Designing a minibinder against a DUF91 domain-containing protein

A leucine, set between a proline and a glutamate in a short helix, marks this site on the target, a DUF91 domain-containing protein from a marine sediment metagenome. Nearby lie another helix with greasy side chains and a scattering of lysines and arginines. The binder is a helical miniprotein of 81 residues. All structures and effects on binding described here come from computation, not from laboratory measurement.

Target sequence: MPQEFTHLLPLERPIWARYLAATTEEFLSLVYDLHLGEGAPVDPALSTGTQAIIAAVSRKRVDVIGETASSIIIFEVKPRAGMGAMGQLLNYRALYLRERRPTKPLRMMVVCERVEPDVTRTYGQYGIEIALV

Starting binder: DPDREAGFRFLEEYYGVTLEDVYDYAKMNAEIYLEYIRGQIEFFRRLAEAAPDEAARRLFRAVENAYREVEELIEEIKAAQ

Co-folded model of the target and the binder:
């Protein structure tokens, strides 16, 4: 059955597909487009319906959450891993911990075709794994 | 323009659209990326049309317009290849 990658950008889908084909991780589940956080701040004077719509369309979106027997992995999929993907992963980790309170170790991984040279060491310092595909 | 600033801030903060990403994806395949961006334009256009009040309409129009600027940039990148 085709996996629905509906919320990955179309150009991210082949990158993710290559990762899945090559990985030795044994996933119990894969969740796409997990919404975290409260979304954009909204004026409380707006109607409740308006506040809800703005929040719904502005919540943070995690590309993929993968659960293995021993861990939960937060994935970001990019053609090039740079400062942007690093910031996204760190933010998603903080939100996931707050909202989901996992009992398994939480890992962060960027799946990418290339890594910006100046950020590689910093990825290691923050414990972000790199999957080059 | 405060609406334009709000639109681009929304895109960057909540949709992760940055200049670097636009260039990367457009260079990979501008036609596929344009198809996605046009879908986003239509999505926010419909949200603005269905907006229950002026504040929501103004925000969604600002986001729609920011995506239209992204569309224009992708066309420029495509033409330069």
């Amino acid at each position: 059955m085709p996996q629905e990658f509906t919320h990955l950008l179309p150009l991210e889908r082949p990158i993710w597909a290559r990762y899945l084909a090559a990985t030795t991780e044994e996933f119990l589940s894969l969740v796409y487009d997990l919404h975290l956080g409260e979304g954009a701040p909204v004026d409380p004077a707006l109607s409740t319906g308006t506040q809800a719509i703005i929040a719904a369309v502005s919540r943070k979106r995690v590309d993929v959450i993968g659960e293995t027997a021993s861990s939960i992995i937060i994935f970001e999929v990019k053609p090039r891993a740079g400062m942007g993907a690093m910031g996204q992963l760190l933010n998603y980790r903080a939100l996931y911990l707050r909202e989901r309170r996992p009992t398994k170790p939480l890992r962060m991984m960027v799946v990418c075709e290339r890594v910006e040279p100046d950020v590689t060491r910093t990825y290691g310092q923050y414990g972000i794994e790199i999957a080059l595909v | 323009d405060p609406d334009r600033e709000a639109g681009f801030r929304f895109l960057e903060e909540y949709y992760g659209v940055t200049l670097e990403d636009v260039y990367d994806y457009a260079k990979m395949n501008a036609e596929i990326y344009l198809e996605y961006i046009r879908g986003q334009i239509e999505f926010f256009r419909r949200l603005a049309e269905a907006a229950p009040d002026e504040a929501a309409r103004r925000l969604f129009r600002a986001v729609e317009n920011a995506y239209r600027e992204v569309e224009e940039l992708i066309e420029e990148i495509k033409a330069a290849q």

Each mutant is made from the incumbent, the best design so far, and compared with it. Edits are always to the binder.

1. Binder Asp24 forms a salt bridge with target Arg80, and Met28, also in helix 2, rests on target Leu11 and Pro79. Can you tell me whether binding gets worse or better with D24E and M28V? Prediction: Worse, most likely. The model cannot place this mutant reliably. Short, branched valine may fail to reach the target, or the longer acid may fit poorly; the edits cannot be separated.

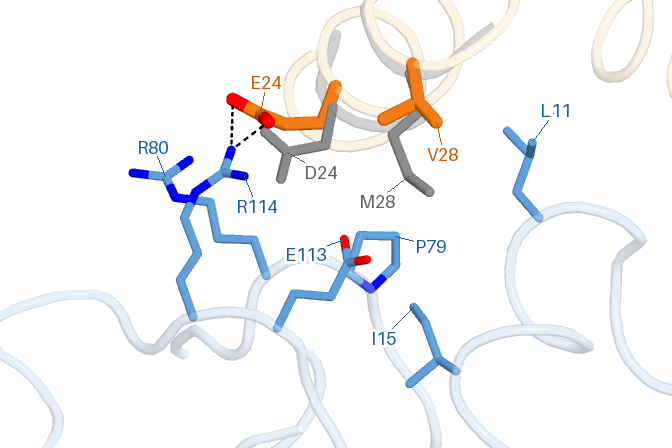
D24E and M28V near target Leu11, Pro79 and Arg80, with old side chains gray, new ones orange and target residues blue. Here and below, any dashes link polar atoms that lie close in one sampled model; the description keeps to bonds found in a majority of the models.

2. Binder Asp53, in the loop before helix 4, touches and hydrogen-bonds to target Thr50. Would D53E hurt how this binder sticks? Prediction: No, it should help greatly. Glu53 keeps those contacts, lies against target Leu46, and hydrogen-bonds to both backbone and side chain of target Ser47. The extra methylene probably brings these partners within reach, outweighing some packing lost nearby. This mutant becomes the incumbent.

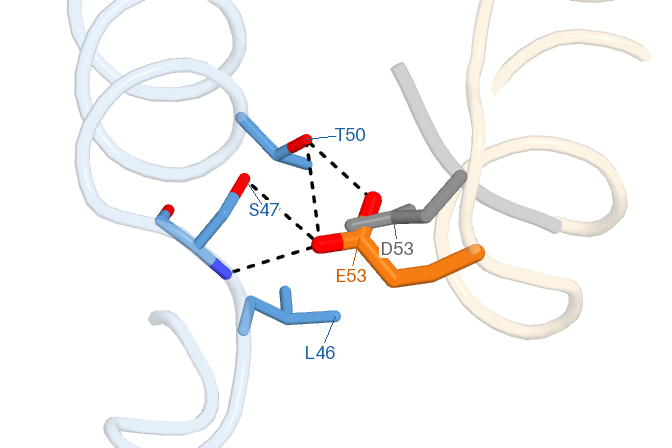
D53E with target Leu46, Ser47 and Thr50.

3. Binder Tyr25, in helix 2, nestles among target Leu9, Leu11, Glu12 and Pro79 and hydrogen-bonds to Glu12. If Y25F were the only difference from the incumbent, would binding remain the same? Prediction: No, it would fall sharply. Phe25 makes no lasting contact with the target. Only a hydroxyl is removed, so its bond to Glu12 probably helps seat the ring.

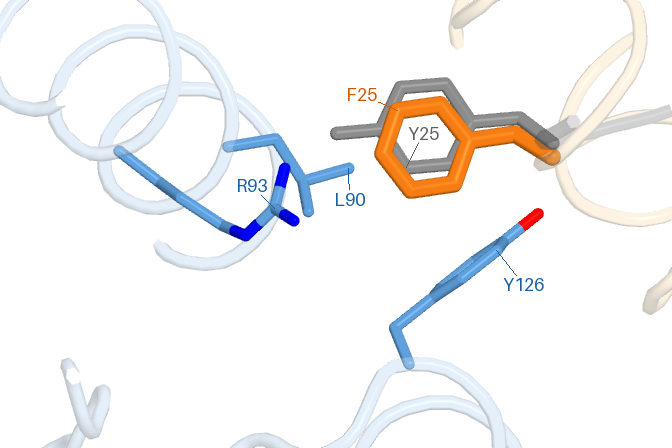
Y25F, with the old binder laid onto the new pose, and target Leu90, Arg93 and Tyr126.

4. Binder Tyr15, in helix 1, starts out bonded to target Arg61 and the backbone of Val57, while Met28 covers target Leu11 and Pro79. Does binding get worse or better with Y15E and M28F? Prediction: Worse, most likely. Glu15 pairs with Arg61 but gives up the backbone bond, and Phe28 touches only Leu11. Binder Tyr14 and Asp24 also shed contacts. The new salt bridge apparently cannot cover these losses.

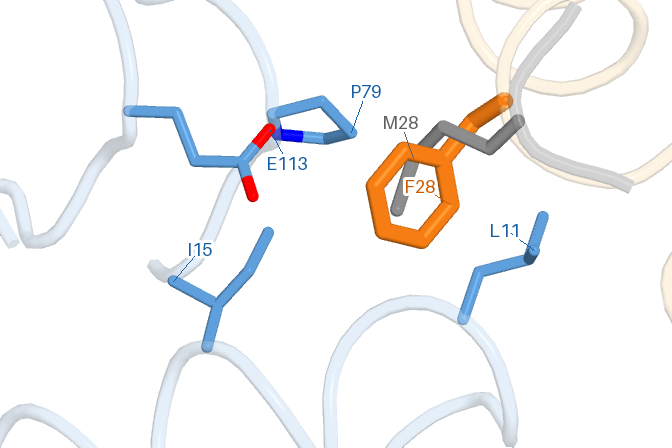
M28F with target Leu11, Ile15 and Pro79.

5. Binder Glu53 engages target Leu46, Ser47 and Thr50. Would E53N hurt binding? Prediction: Yes, badly. No trustworthy bound arrangement emerges. Asparagine is neutral and as short as the original aspartate, supporting the idea that this position needs reach, and perhaps a carboxylate.

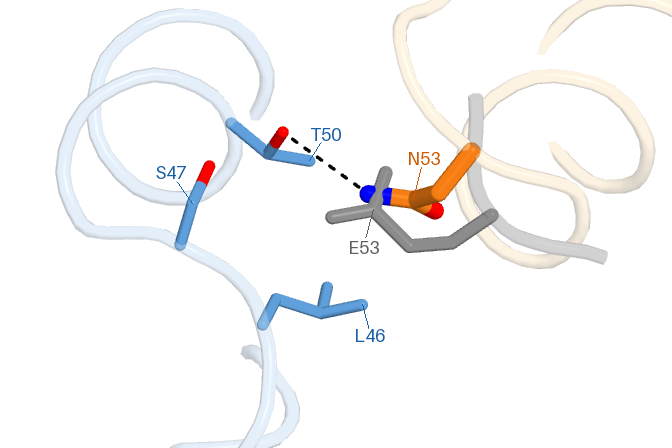
E53N with target Leu46, Ser47 and Thr50.

6. In binder helix 3, Ile32 touches target Pro10 and Leu11, and Tyr36 touches Leu9 and Pro10. Val63, in helix 4, has no regular partner on the target. With I32V, Y36H and V63I, would binding remain the same? Prediction: No, it would increase. Val32 keeps both partners, His36 keeps Leu9, and Ile63 stays off the target. These contacts do not explain the gain, and no single edit can claim it. All three carry forward.

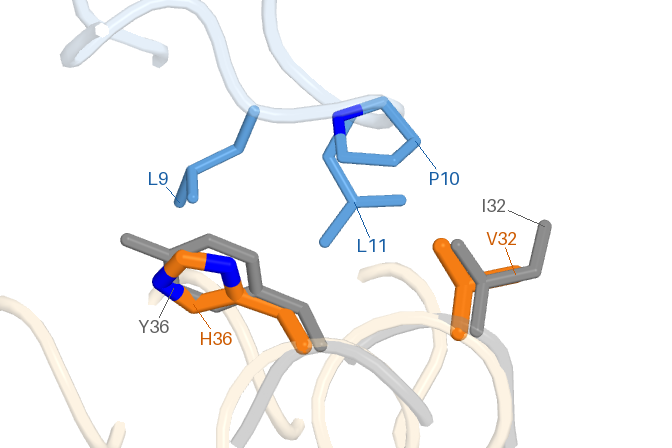
I32V and Y36H with target Leu9, Pro10 and Leu11.

7. Binder Tyr25 bonds to target Glu12 and packs around it. In helix 4, Ala55 grazes target Leu46 and Leu59 leans on target Ile54. Is binding worse or better with Y25Q, A55D and L59V? Prediction: Much worse, most likely. The mutant's placement is uncertain. Losing the ring is a plausible cause, though a charge beside Leu46 or a shorter side chain facing Ile54 could contribute.

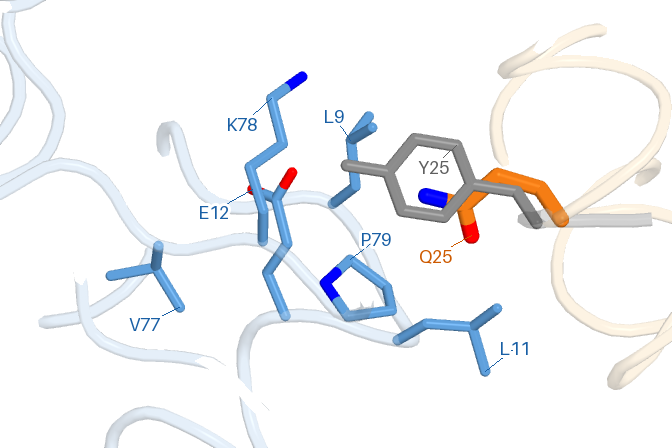
Y25Q with target Leu9, Leu11, Glu12 and Pro79.

8. Binder Phe60, in helix 4, sits against target Ile54. Would F60V hurt how the binder sticks? Prediction: Yes, severely. The model finds no convincing way to dock it. Valine probably leaves a gap against the target's greasy helix, and may also loosen the binder's own core.

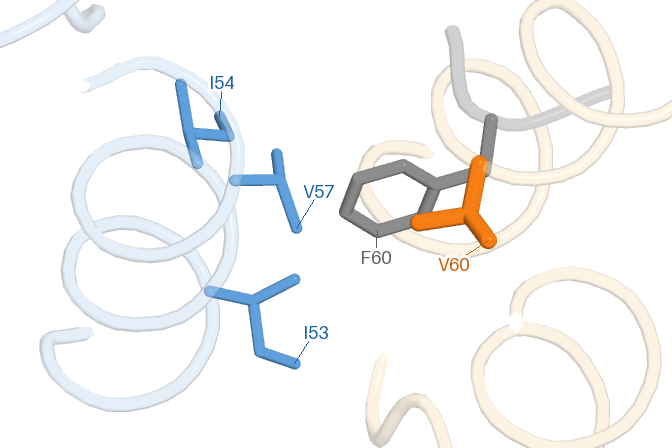
F60V with target Ile53, Ile54 and Val57.

9. Binder Tyr14 touches target Gly39, Ala40, Ser58 and Lys60; Tyr15 bonds to the backbone of target Val57; and Asp24 pairs with target Arg80 and Arg114. With Y14F, Y15F and D24A, would binding remain the same? Prediction: No, it would drop steeply. Phe14 retains only Ala40 and Ser58, Phe15 merely brushes the target, and Ala24 disengages. Salt bridges from binder Glu13 and Glu20 vanish too. Stripping these polar groups together probably costs too much anchoring.

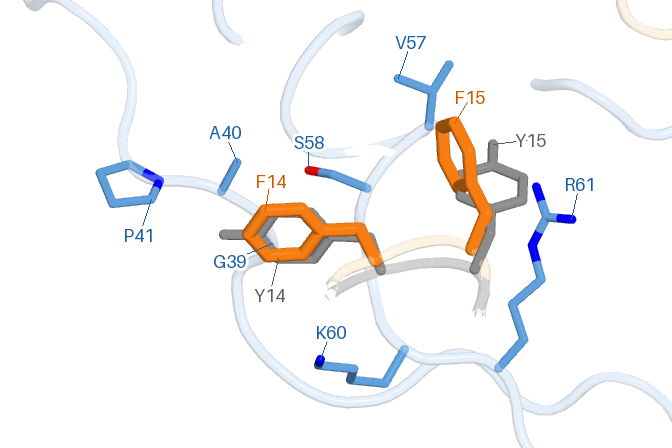
Y14F and Y15F with target Ala40, Val57, Ser58 and Lys60.

10. Binder Tyr25 spans target Leu9, Leu11, Glu12 and Pro79. Can you tell me whether binding gets worse or better with Y25L? Prediction: Worse, most likely. Leu25 holds Leu11 and Pro79 but loses Leu9 and Glu12, while binder Glu20 sits near the like-charged target Glu116. Leucine seems to supply part of tyrosine's packing without its hydrogen bond.

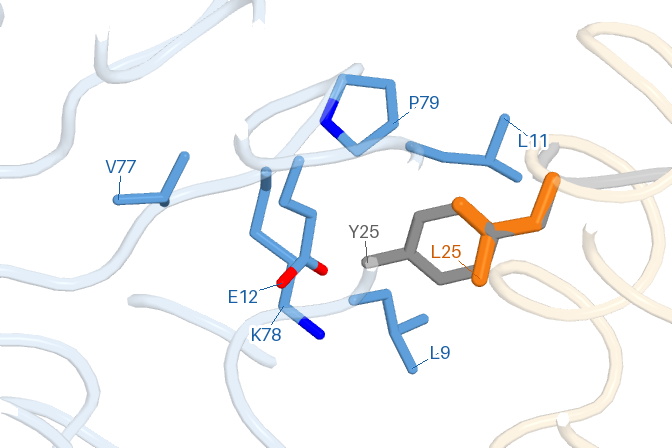
Y25L with target Leu9, Leu11, Glu12 and Pro79.

11. In binder helix 2, Glu20 pairs with target Arg80 and Asp21 with target Lys78, while Glu53 bonds to target Ser47 and Thr50. Would E20Q, D21R and E53K hurt binding? Prediction: Yes, heavily. No dependable complex is modelled. Arg21 would face a positive charge, Gln20 cannot form a salt bridge, and Lys53 cannot accept hydrogen bonds through its side chain. Any of these might be responsible.

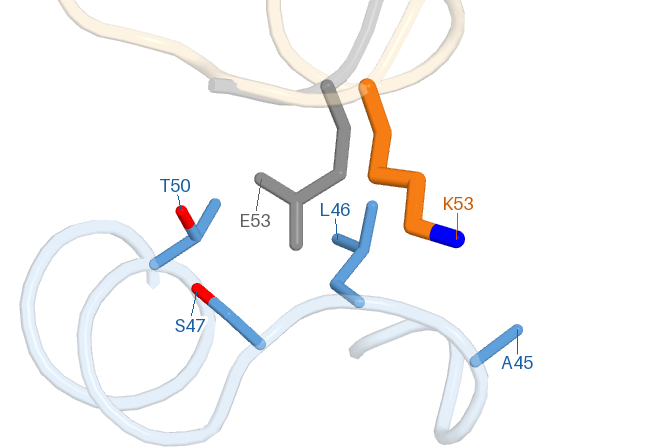
E53K with target Leu46, Ser47 and Thr50.

12. Binder Tyr14 lies along target Gly39, Ala40, Ser58 and Lys60, and Tyr25 bonds to target Glu12 amid its nonpolar neighbors. With Y14E and Y25H, would binding remain the same? Prediction: No, it would decrease greatly. Glu14 forms a salt bridge with Lys60, but binder Glu13 loses its own. His25 still bonds to Glu12 yet no longer reaches target Leu9. Keeping that bond is insufficient here, perhaps because both replacements cover less surface.

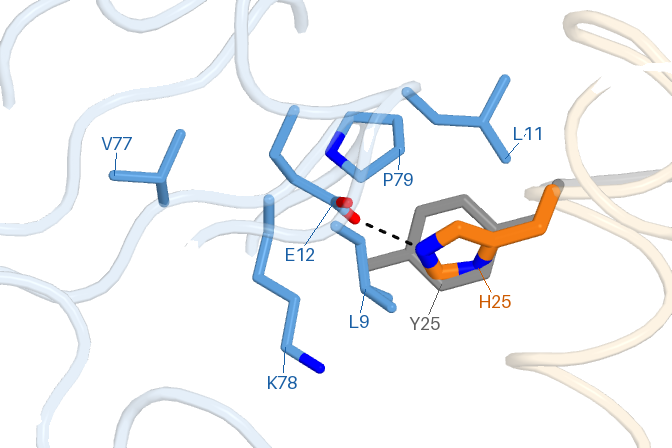
Y25H with target Leu9, Leu11, Glu12 and Pro79.

13. Binder Leu59 rests on target Ile54. Does binding get worse or better with L59N? Prediction: Worse, most likely. Asn59 drops that contact, and the salt bridge from binder Glu20 to target Arg80 also goes. A polar amide is probably a poor partner for isoleucine.

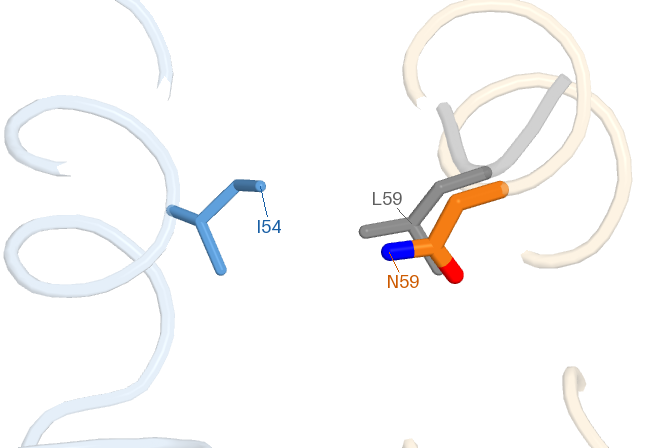
L59N with target Ile54.

14. Binder Tyr25, Val32 and His36 together cover the target stretch from Leu9 to Glu12. Would Y25L, V32L and H36M hurt binding? Prediction: Yes, a great deal. Leu25 touches target Leu11 and Glu12 without a hydrogen bond, Leu32 keeps Pro10 and Leu11, and Met36 shifts to Leu8 and Leu11. The penalty exceeds that of Y25L alone, suggesting that the helix 3 edits together add harm.

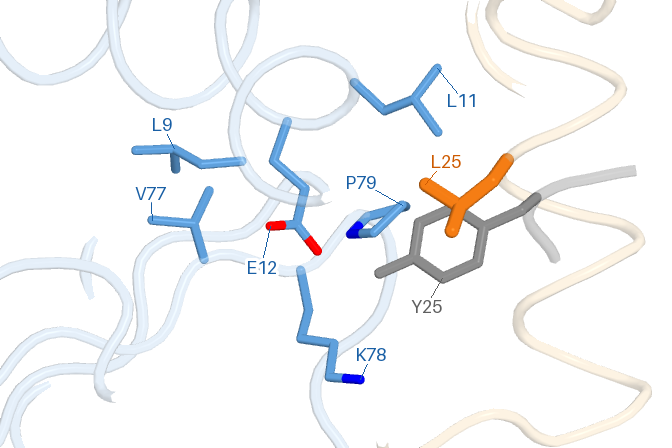
Y25L with target Leu9, Leu11, Glu12 and Pro79.

15. Binder Tyr15 touches target Val57 and bonds to its backbone, and Leu59 meets target Ile54. With Y15H and L59F, would binding remain the same? Prediction: Yes, roughly. His15 preserves the backbone bond and Phe59 still contacts Ile54. Each seems to do its predecessor's main job, although opposing effects could cancel. The incumbent stays.

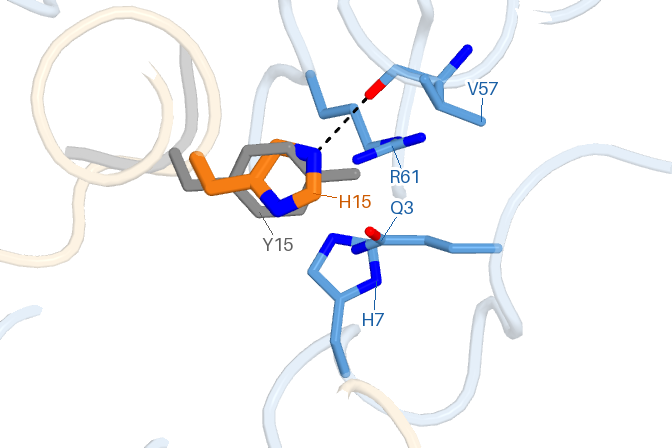
Y15H with target Val57 and Arg61.

16. In binder helix 1, Pro2 has no consistent target contact and Tyr15 bonds to the backbone of target Val57. Is binding worse or better with P2R and Y15R? Prediction: Better, most likely. Arg2 stays clear of the target, and Arg15 keeps the bond despite lying near positive target Arg61. Binder Met28 and Asn29 pick up target Ile15 and Leu11 respectively, while Glu13 and Tyr14 lose contacts. A shift in seating may be the benefit. Both edits carry forward.

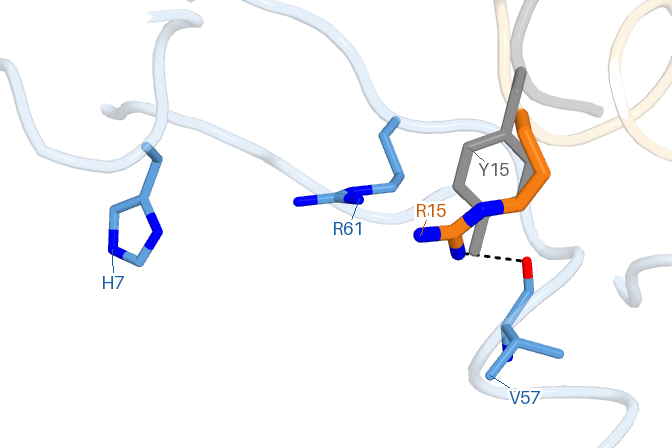
Y15R with target His7, Val57 and Arg61.

17. Binder Arg15 bonds to the backbone of target Val57, close to target Arg61. Would R15Y hurt binding? Prediction: Yes, it is expected to hurt. Tyr15 makes the same bond and binder Glu13 and Tyr14 recover their contacts, but Met28 and Asn29 lose their recent gains. Since Arg2 remains, this isolates a benefit from Arg15, possibly through how it positions the binder.

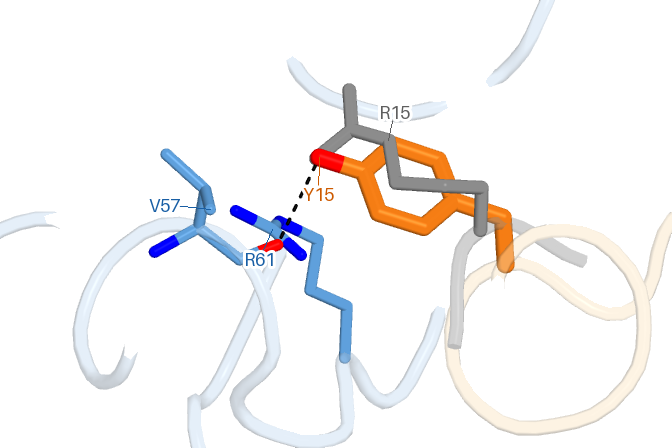
R15Y with target Val57 and Arg61.

18. Binder Lys27, in helix 2, has no steady hold on the target. If K27G were the only difference from the incumbent, would binding remain the same? Prediction: Yes, about the same. Gly27 has no target partner either, and neighboring Met28 and Asn29 let go of target Ile15 and Leu11. Those contacts alone therefore seem not to explain the benefit of Arg15. The edit is not kept.

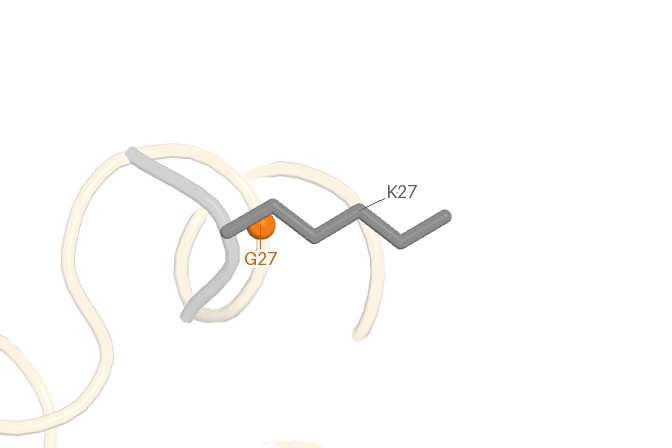
K27G, with no target residue close enough to be drawn.

19. Binder Phe10, in helix 1, presses on target Val57 and Ser58, and His36 touches target Leu9. Can you tell me whether binding gets worse or better with F10L and H36K? Prediction: Worse, most likely. Leu10 only skims target Ala40 and Ser58, while Lys36 still meets Leu9. Lost ring packing is the likelier cause, though neither edit is tested alone.

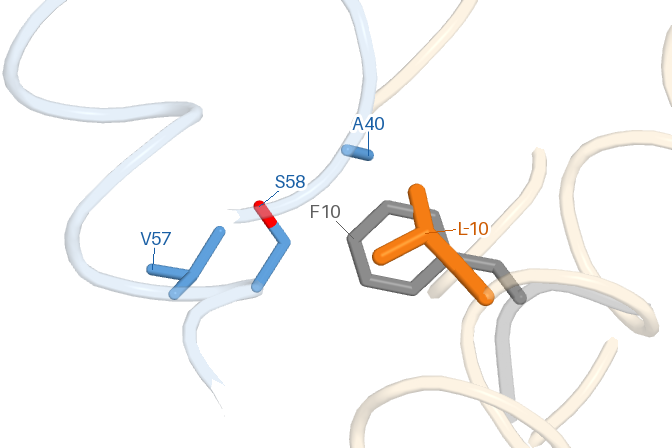
F10L with target Ala40, Val57 and Ser58.

The best design overall is mutant 16, which carries P2R, Y15R, I32V, Y36H, D53E and V63I. It is predicted to bind far better than the starting design, with a confidently modelled interface.

Final binder: DRDREAGFRFLEEYRGVTLEDVYDYAKMNAEVYLEHIRGQIEFFRRLAEAAPEEAARRLFRAIENAYREVEELIEEIKAAQ

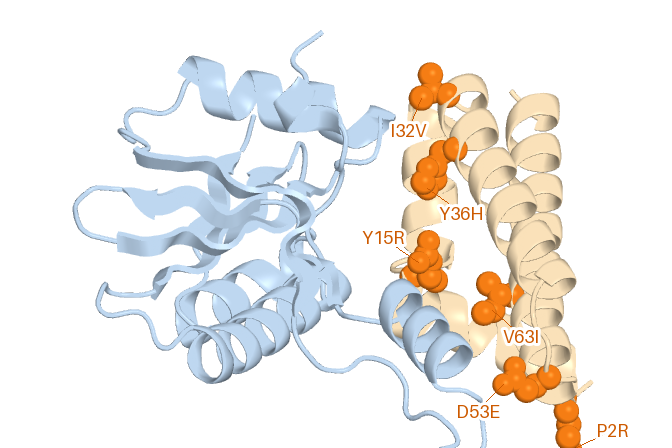
The final complex, with the target pale blue, the binder pale orange and side chains that differ from the start as orange spheres.

What does this target want from a binder? Around target Leu11, the predictions favor tyrosine at binder position 25, combining broad packing with a hydrogen bond to target Glu12, flanked by Met28, Val32 and His36. At binder position 53 they favor glutamate, long enough to reach target Ser47 as well as Thr50.

Along the target helix bearing Ile53, Ile54 and Val57, they favor large nonpolar side chains: binder Phe60, Leu59 (or perhaps phenylalanine) and probably Phe10, supported by Phe43, Phe44 and Leu47. Binder position 15 does best when it donates a hydrogen bond to the backbone of target Val57, and arginine is preferred despite the nearby positive charge. Binder Tyr14 and the acids at 20, 21 and 24, which face target Lys78, Arg80 and Arg114, look worth keeping, though they are only ever edited in combination.

The predictions argue against replacing binder Tyr25, shortening Glu53, shrinking Phe60 or making position 59 polar. They also caution against trading existing packing or a backbone bond for a salt bridge, since both mutants that do so are expected to bind more weakly.